# Antibody substitutions against a DUF211 protein

The starting design is an antibody Fv modelled against a DUF211 domain-containing protein from Thermofilaceae. Every structure and outcome here is computed, a model's prediction of binding rather than a measurement.

Target: MSARITRLLIDALKPRDVSVVEIARTLINLDSVARVEINVAEVDVKTETLKISLEGSHLDIREIEAALEKYATVIRSIDFVAAEK

Starting design: VH: DVQLQESGPSLVKPSQTLSLTCSVTGDSITSGRWSWIRKFPGNRLEYMGYVDYGGFTYYNPSLKSRISITRDTSKNQYYLDLNSVTTEDTATYYCANSNRAYWGQGTLVTVSA VL: DIVLTQSPATLSVTPGNSVSLSCRASQSVGILLHWYQQKSHESPRLLIKYADTLLSGIPSRFRGRGRGTRFRLSINSVETEDFGMYFCQQVLEQPRTFGGGTKLEIK

Here is the predicted structure of the unmutated complex.
């Protein structure tokens, strides 16, 4: 039985002018994602730091990263990972 | 490992409701996103919609007034209802798990008087 | 909706030769594009996910590349089992959309 990633917490950096709501909509539309929760942690002159919590059954970081790229939003770290059989 | 199988009538009359069942084995339908996709004559594929982990649904706007996707977790089945069909709904209908790319064998449904 | 345009519509090839199929998106999908093969009387088979990642069990003669709006599927040294339809699918936005397909047939 291969392991599957079911929860992720991602630290990401987005441009100030990008909508957190639009990011959430894009992430929830990914086939592997069942739930998205985004907290804006830090606000700077040009950027905002996001803590993105994701739940699903076979989360794929490549899919998530590609979706965030649409918004010029960069993953800085993966802070939490849960896997299940 | 995971298998999907469509079942239902192969012939439906115009204005009736097309109803199909997808039976899933090898995985629980509560752990994924379960879709319906159809292929028209001429090889055009259309994504119809899904039911997901929590039982929430998505319907392609082109079908939203006519389509319903439901599930029965105790039977590990999910369903397609397409109302008010016309001959333009003649297609091969597939159930699929989009995030793992498992597809059923497909079932041809012909809409004809 | 994101429109995917596949070309050519039909590709005739002698086994042993190599081919390249094109898929163009009406707007950027990053790498969120999949390739399917469908042979007669079969369901679609996922070959490549995320533009370039072969699924387990897919022969290495298949290769995907591309990013943004332009994608290609290459088959090096086509074998007789490869004839059939090939579809691209974008998986960035709902509704998911497919290309019109390329038929790969024996010359």
């Amino acid at each position: 039985m291969s392991a599957r990633i079911t929860r992720l917490l991602i630290d990401a950096l987005k441009p100030r002018d990008v909508s957190v709501v639009e990011i959430a909509r894009t992430l929830i539309n990914l086939d592997s994602v069942a739930r998205v929760e985004i907290n804006v942690a830090e606000v700077d002159v040009k950027t905002e730091t996001l803590k993105i919590s994701l739940e699903g059954s076979h989360l794929d970081i490549r899919e998530i990263e590609a979706a965030l790229e649409k918004y010029a939003t960069v993953i800085r770290s993966i802070d939490f990972v849960a896997a299940e059989k | 490992d995971v298998q999907l199988q469509e079942s239902g009538p192969s012939l439906v009359k115009p204005s009736q409701t097309l109803s199909l069942t997808c039976s899933v084995t090898g995985d629980s339908i509560t752990s994924g996103r379960w879709s319906w996709i159809r292929k028209f004559p001429g090889n055009r594929l259309e994504y119809m919609g899904y039911v997901d982990y929590g039982g929430f649904t998505y319907y392609n706007p082109s079908l939203k007034s006519r389509i319903s996707i439901t599930r029965d977790t105790s039977k590990n089945q999910y369903y397609l209802d397409l109302n008010s069909v016309t001959t333009e709904d003649t297609a091969t209908y597939y159930c699929a798990n989009s995030n793992r790319a498992y597809w059923g064998q497909g079932t041809l449904v012909t809409v004809s008087a | 909706d994101i429109v995917l345009t596949q070309s050519p519509a039909t590709l005739s090839v002698t086994p042993g030769n190599s081919v390249s199929l094109s898929c163009r998106a009406s707007q950027s999908v990053g790498i969120l594009l999949h390739w399917y093969q469908q042979k007669s009387h079969e369901s679609p088979r996922l070959l490549i996910k995320y533009a370039d990642t072969l699924l387990s069990g897919i022969p290495s003669r298949f290769r995907g590349r591309g990013r943004g709006t332009r994608f290609r599927l290459s088959i090096n040294s086509v074998e007789t089992e490869d004839f059939g339809m090939y579809f691209c699918q974008q998986v960035l936005e709902q509704p998911r959309t497919f290309g019109g397909g390329t038929k790969l047939e024996i010359k």

Numbering runs sequentially along each chain. Heavy-chain R33 and light-chain R96 converge on the target's I28–V33 stretch, where a helix gives way to a loop, hydrogen-bonding to its backbone and forming salt bridges with target D31. Heavy-chain Y53 lies against target A34 on the adjoining strand. The light chain covers the target helix running through R62–K70, with L32, Y50 and L92 among its packing residues.

Each candidate is compared with the reference, the best design so far, which is initially the starting design.

## Heavy-chain Y53Q

What happens when glutamine replaces this CDR-H2 tyrosine? The prediction is essentially unchanged, and the reference stays.

Tyrosine hydrogen-bonds to the backbone of target D31 and packs against target A34, whereas glutamine only grazes A34. The ring and its hydrogen bond therefore seem dispensable.

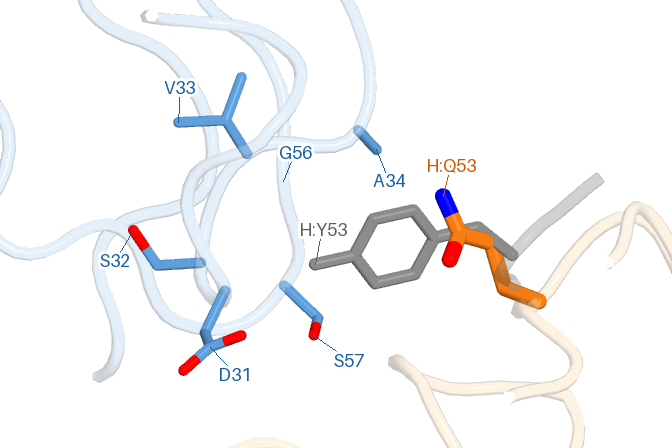
Heavy-chain Y53Q near target D31 and A34, with the old side chain gray, the new one orange and target residues blue. The close-ups each come from a single predicted structure, whose polar contacts are dashed; a bond that most other predictions lack is treated as absent in the text.

## Heavy-chain Y53H and light-chain I31T+Q94K

How do these substitutions fare together? The modelled interface deteriorates, and none is kept.

In the reference, heavy-chain Y53 meets target D31 and A34, light-chain I31 rests on target A66, and light-chain Q94 on target N29. The model cannot place the candidate with confidence, so its contacts are unknown and no single substitution can be blamed.

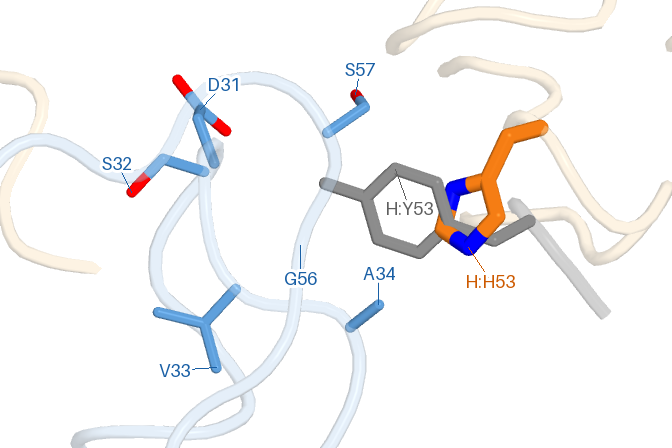
Heavy-chain Y53H beside the target's D31–A34 stretch.

## Light-chain G30V

What follows from giving this CDR-L1 glycine a side chain? The predicted effect is strongly positive, and the candidate becomes the reference.

Glycine has no steady contact, while valine packs against A66, E69 and K70 on the target helix. Target K70 also trades its salt bridge with light-chain E93 for hydrogen bonds to light-chain Q27 and the backbone of light-chain S28. Valine probably fills unused space, covering the alanine and the hydrocarbon stems of its charged neighbours.

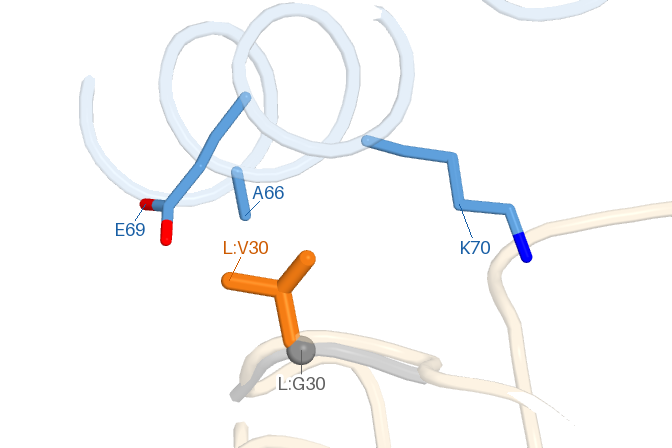
Light-chain G30V with target A66, E69 and K70.

## Heavy-chain R33D

What does reversing this CDR-H1 charge do? The candidate comes out far behind in the prediction and is dropped.

In the reference, arginine hydrogen-bonds to the backbone of target I28 and L30. Aspartate merely brushes target D31. Backbone carbonyls at the end of a helix welcome a positive hydrogen-bond donor, and aspartate is short, cannot donate and brings negative charge near D31, which plausibly explains the loss.

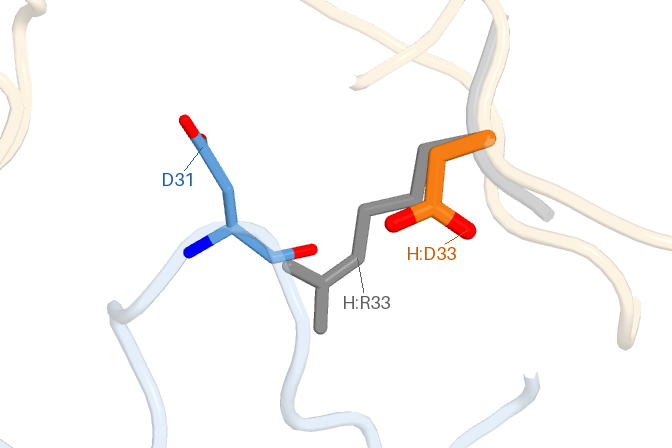
Heavy-chain R33D near target D31, with the old binder laid onto the new pose.

## Light-chain H34Y

How does a larger ring fare at this CDR-L1 position? It comes out about level in the prediction and is not adopted.

Histidine makes no consistent contact, and tyrosine only just reaches target D31. Light-chain Y50 gains a hydrogen bond to target D60, but these additions bring no evident benefit.

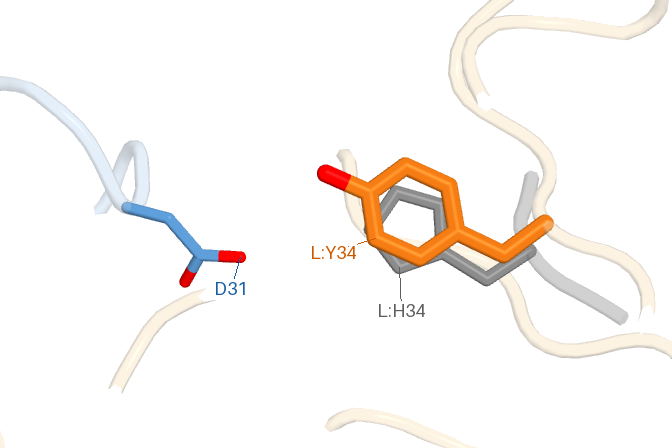
Light-chain H34Y near target D31.

## Light-chain L92N

What if this CDR-L3 leucine becomes a polar asparagine? The modelled interface deteriorates sharply, so leucine stays.

Leucine packs against target A67 and K70. Asparagine still touches K70 and hydrogen-bonds to it, but leaves A67. Light-chain Q27 and S28 lose their hydrogen bonds to target K70, and light-chain V30 loses contact with target E69. The new polar bond apparently cannot replace the nonpolar fit and the neighbouring contacts it supports.

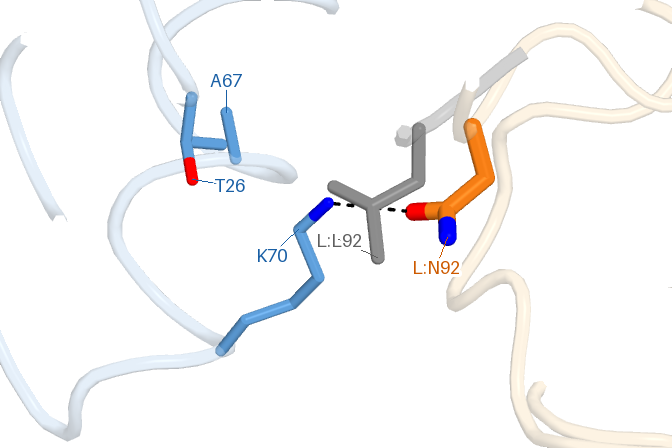
Light-chain L92N with target A67 and K70.

## Light-chain D52E

Does lengthening this CDR-L2 acid by one carbon matter? The predicted effect is negative, and the substitution is discarded.

Aspartate sits at the fringe of target R62, while glutamate has no steady contact. Elsewhere, a salt bridge between heavy-chain R100 and target D31 disappears. The faint local contact does little to explain the result, and its link to that distant change is unclear.

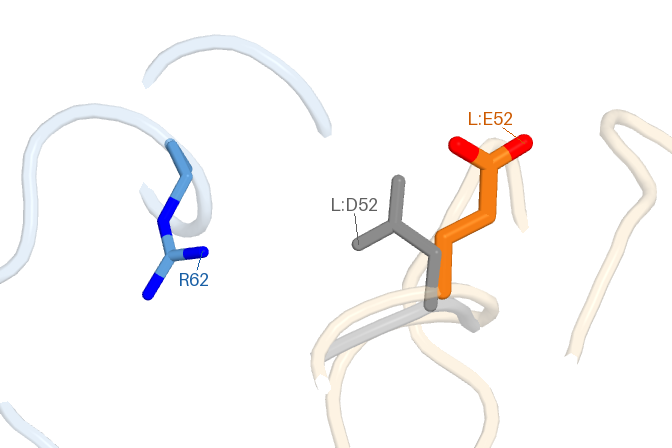
Light-chain D52E near target R62.

## Heavy-chain Y50I

What comes of exchanging this CDR-H2 tyrosine for isoleucine? The candidate falls behind in the prediction, leaving the reference in place.

Neither side chain touches the target consistently, so the contacts offer no explanation. Tyrosine may help support the surrounding loops, though that is conjecture.

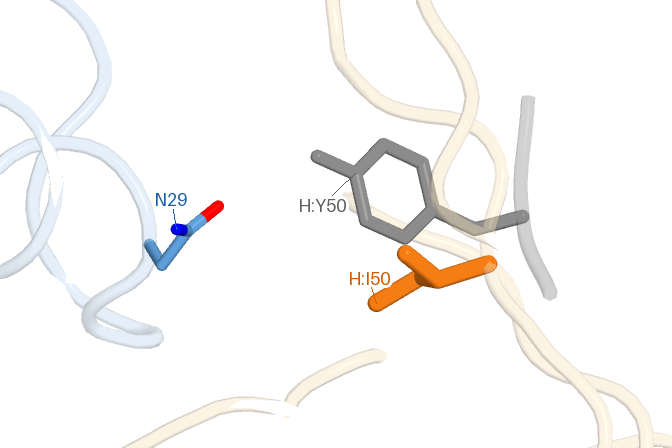
Heavy-chain Y50I near target N29.

## Light-chain T53W

How does tryptophan fare in place of this CDR-L2 threonine? The predicted effect is strongly negative, and threonine is retained.

Threonine hydrogen-bonds to target R62, whereas tryptophan only packs against it. Aromatic rings can pair well with arginine, but here the small hydroxyl-bearing residue seems the better fit. The lost bond, the added bulk or both could be responsible.

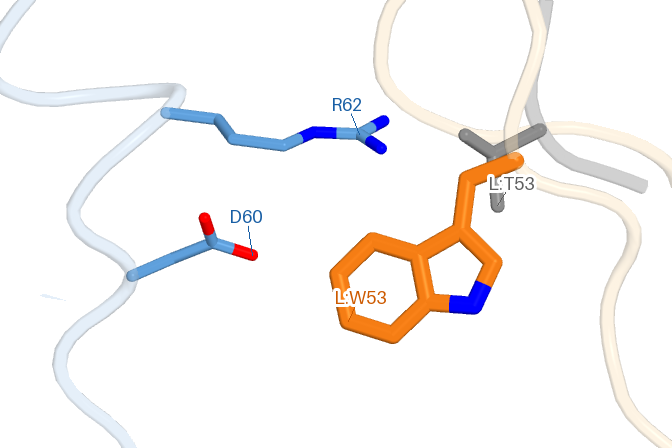
Light-chain T53W with target D60 and R62.

## Heavy-chain Y53V

What does a small branched side chain do at this CDR-H2 position? The modelled interface holds roughly steady, and the reference stands.

Tyrosine packs against target A34, which valine scarcely reaches. As with glutamine, giving up the ring has little predicted cost, suggesting a tolerant position.

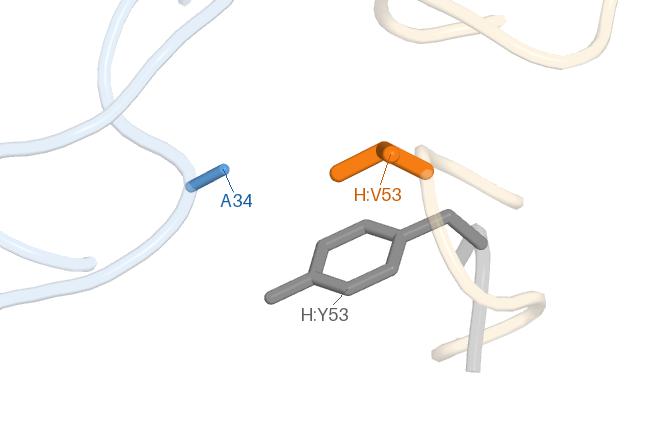
Heavy-chain Y53V beside target A34.

## Heavy-chain R33K

What happens when lysine takes over from this CDR-H1 arginine? The modelled interface improves, making this candidate the new reference.

Lysine preserves the hydrogen bonds to the backbone of target I28 and L30 and adds one to that of target V33. The gain comes despite the loss of heavy-chain R100's salt bridge with target D31. Lysine's compact ammonium group probably nests among the carbonyls better than arginine's broad, flat tip. Together with the aspartate result, this points to a site suited to a long, positive donor.

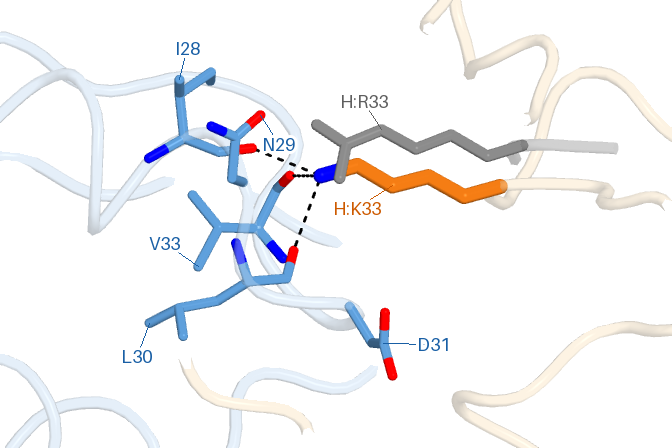
Heavy-chain R33K with target I28, L30, D31 and V33.

## Heavy-chain G32D

What does an acid do in place of this CDR-H1 glycine? The predicted effect is neutral, and the candidate is set aside.

Glycine has no stable contact, and aspartate only skims target D31 and S57. There appears to be room for a side chain, but little for this one to grip.

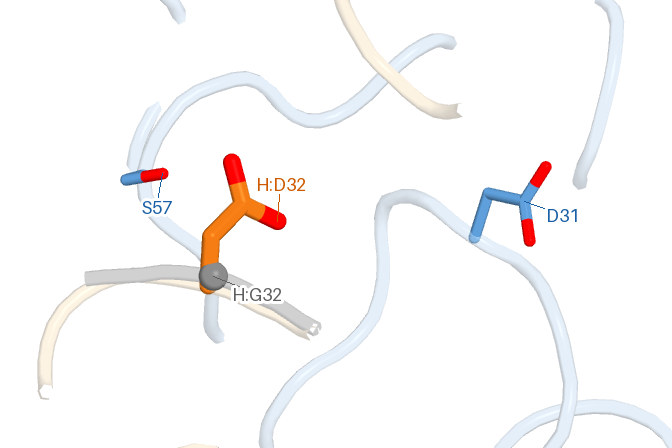
Heavy-chain G32D near target D31 and S57.

## Heavy-chain Y50Q+S98N and light-chain R96Y

How does this set of substitutions across both chains fare? It comes out far behind in the prediction and is not carried forward.

In the reference, heavy-chain Y50 and S98 lightly touch target N29 and D31, respectively. Light-chain R96 hydrogen-bonds to the backbone of target N29 and forms a salt bridge with target D31. The candidate has no reliable pose. Removing the arginine's charge is a plausible cause, but it is not isolated, and heavy-chain Y50 has already proved sensitive to replacement.

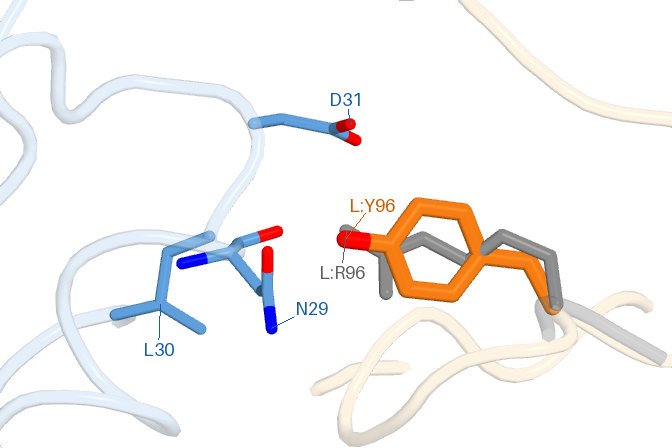
Light-chain R96Y with target N29, L30 and D31.

## Heavy-chain Y53H+N99F and light-chain L92N

What results from combining these changes in CDR-H2, CDR-H3 and CDR-L3? The modelled interface deteriorates greatly, and the reference is unchanged.

Heavy-chain H53 keeps tyrosine's contact with target A34 but loses the packing on target V33 and the hydrogen bond to the backbone of target S32. Heavy-chain F99 retains asparagine's contacts with target D31 and S32 and adds H58, while light-chain D52 gains a salt bridge with target R62.

Light-chain N92 again leaves target A67, and light-chain Q27, S28 and V30 all lose hold of target K70. Since L92N alone has a large predicted cost, it is the likeliest cause, though the other substitutions may contribute.

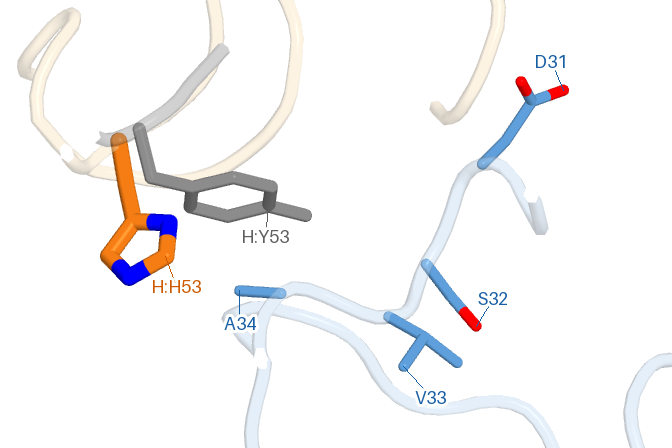
Heavy-chain Y53H beside target S32, V33 and A34.

## Heavy-chain S31R

What is the effect of a long, positive side chain at this CDR-H1 position? The prediction hardly moves, and serine stays.

The serine's backbone hydrogen-bonds to target S57. Arginine packs against S57 instead, and the backbone of heavy-chain G32 takes over the bond. Arginine also approaches the like charge of target R4, which may offset any benefit from packing.

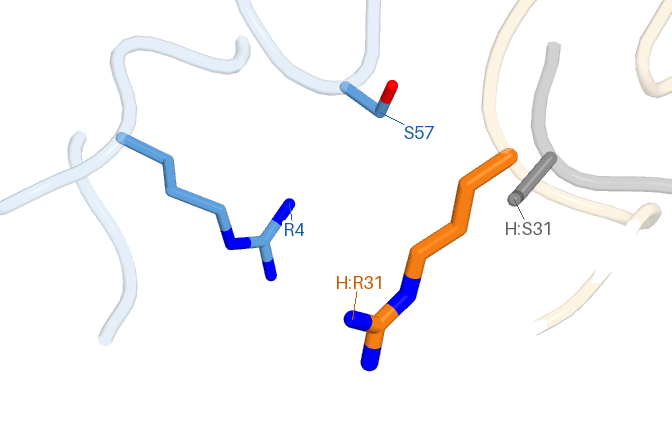
Heavy-chain S31R with target R4 and S57.

## Heavy-chain S98T+N99Y and light-chain L92I

How do these CDR-H3 and CDR-L3 substitutions perform together? Their predicted effect is negative, so none is adopted.

Heavy-chain T98, like serine, just grazes target D31. Heavy-chain Y99 keeps the contacts with target D31 and S32 and extends to target H58 and D60, hydrogen-bonding to the backbone of the former and to the latter. Heavy-chain K33 gains packing on target D31.

Light-chain I92 keeps target K70 but loses A67, and target K70 exchanges its bond to light-chain S28 for a salt bridge with light-chain E93. Losing A67 echoes the asparagine result and suggests that leucine's shape matters, although isoleucine is not tested alone. More contacts need not mean a better prediction.

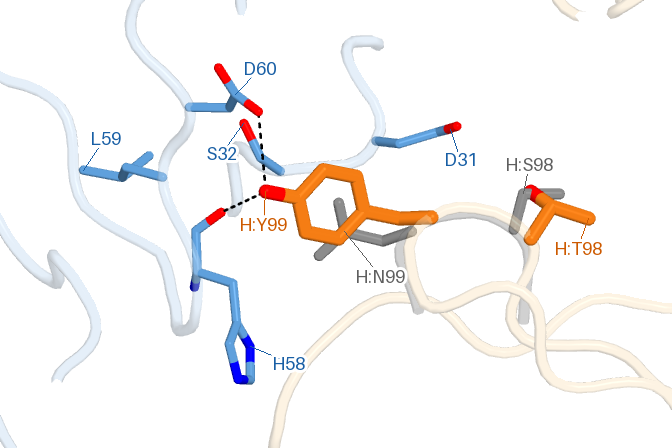
Heavy-chain S98T+N99Y with target D31, S32, H58 and D60.

## Heavy-chain G32D+Y53E and light-chain V91T

What happens when two heavy-chain acids accompany a CDR-L3 threonine? The candidate comes out ahead in the prediction and becomes the reference.

Heavy-chain D32 brushes target D31 and S57, where glycine makes no steady contact. Heavy-chain E53 packs against target A34 but gives up tyrosine's contacts with target S32 and V33. Light-chain T91, like valine, only skims target L30 and D31. Target K70 regains its salt bridge with light-chain E93 while parting from light-chain Q27, S28 and V30.

These contacts do not readily explain the gain. G32D alone is neutral and the other substitutions are never isolated, so the credit belongs to the combination.

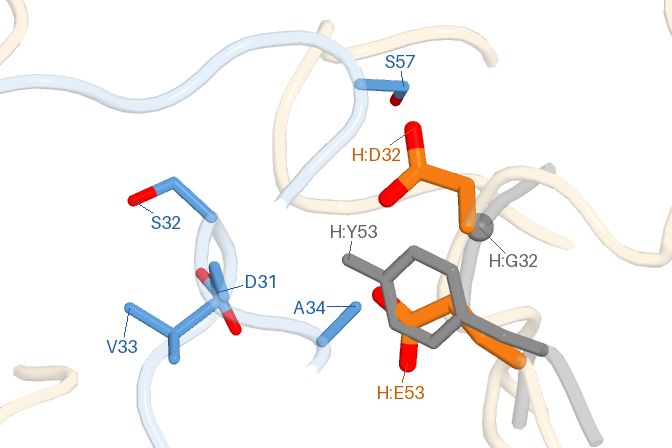
Heavy-chain G32D+Y53E with target D31, A34 and S57.

## The resulting design

The best design overall carries heavy-chain G32D+R33K+Y53E and light-chain G30V+V91T. It comes out far ahead of the starting design in the prediction, and its interface is modelled with confidence.

Final design: VH: DVQLQESGPSLVKPSQTLSLTCSVTGDSITSDKWSWIRKFPGNRLEYMGYVDEGGFTYYNPSLKSRISITRDTSKNQYYLDLNSVTTEDTATYYCANSNRAYWGQGTLVTVSA VL: DIVLTQSPATLSVTPGNSVSLSCRASQSVVILLHWYQQKSHESPRLLIKYADTLLSGIPSRFRGRGRGTRFRLSINSVETEDFGMYFCQQTLEQPRTFGGGTKLEIK

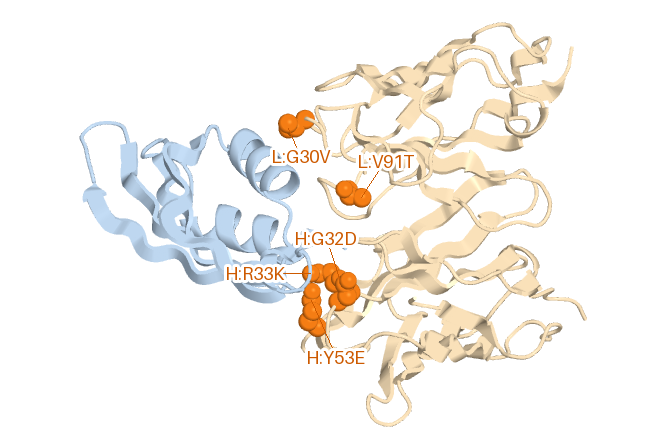
The whole final complex, with the target pale blue, the binder pale orange and side chains that differ from the start as orange spheres.

## What this target wants from a binder

At the target's I28–V33 stretch, the predictions favor positive hydrogen-bond donors. Heavy-chain position 33 does best with lysine, which meets the backbone of target L30 and V33 in the final design. Light-chain R96 pairs with target D31 and the backbone of N29, and looks worth keeping, though it is never changed alone.

Along the target helix, they favor well-fitted nonpolar side chains: light-chain V30 against target A66 and E69, and light-chain L92 against target A67. Target R62 suits the small hydroxyl of light-chain T53. Light-chain L32 and Y50 add packing, and light-chain R67 and E93 form salt bridges with target E69 and K70, but these binder positions are untested.

The predictions also favor retaining heavy-chain Y50, which ends up hydrogen-bonded to target N29, and light-chain D52, for less clear reasons. Heavy-chain positions 31, 32 and 53 and light-chain position 34 tolerate the single substitutions tried. The changes to avoid are an acid at heavy-chain 33, a bulky ring at light-chain 53, and trading the leucine's packing at light-chain 92 for a polar contact.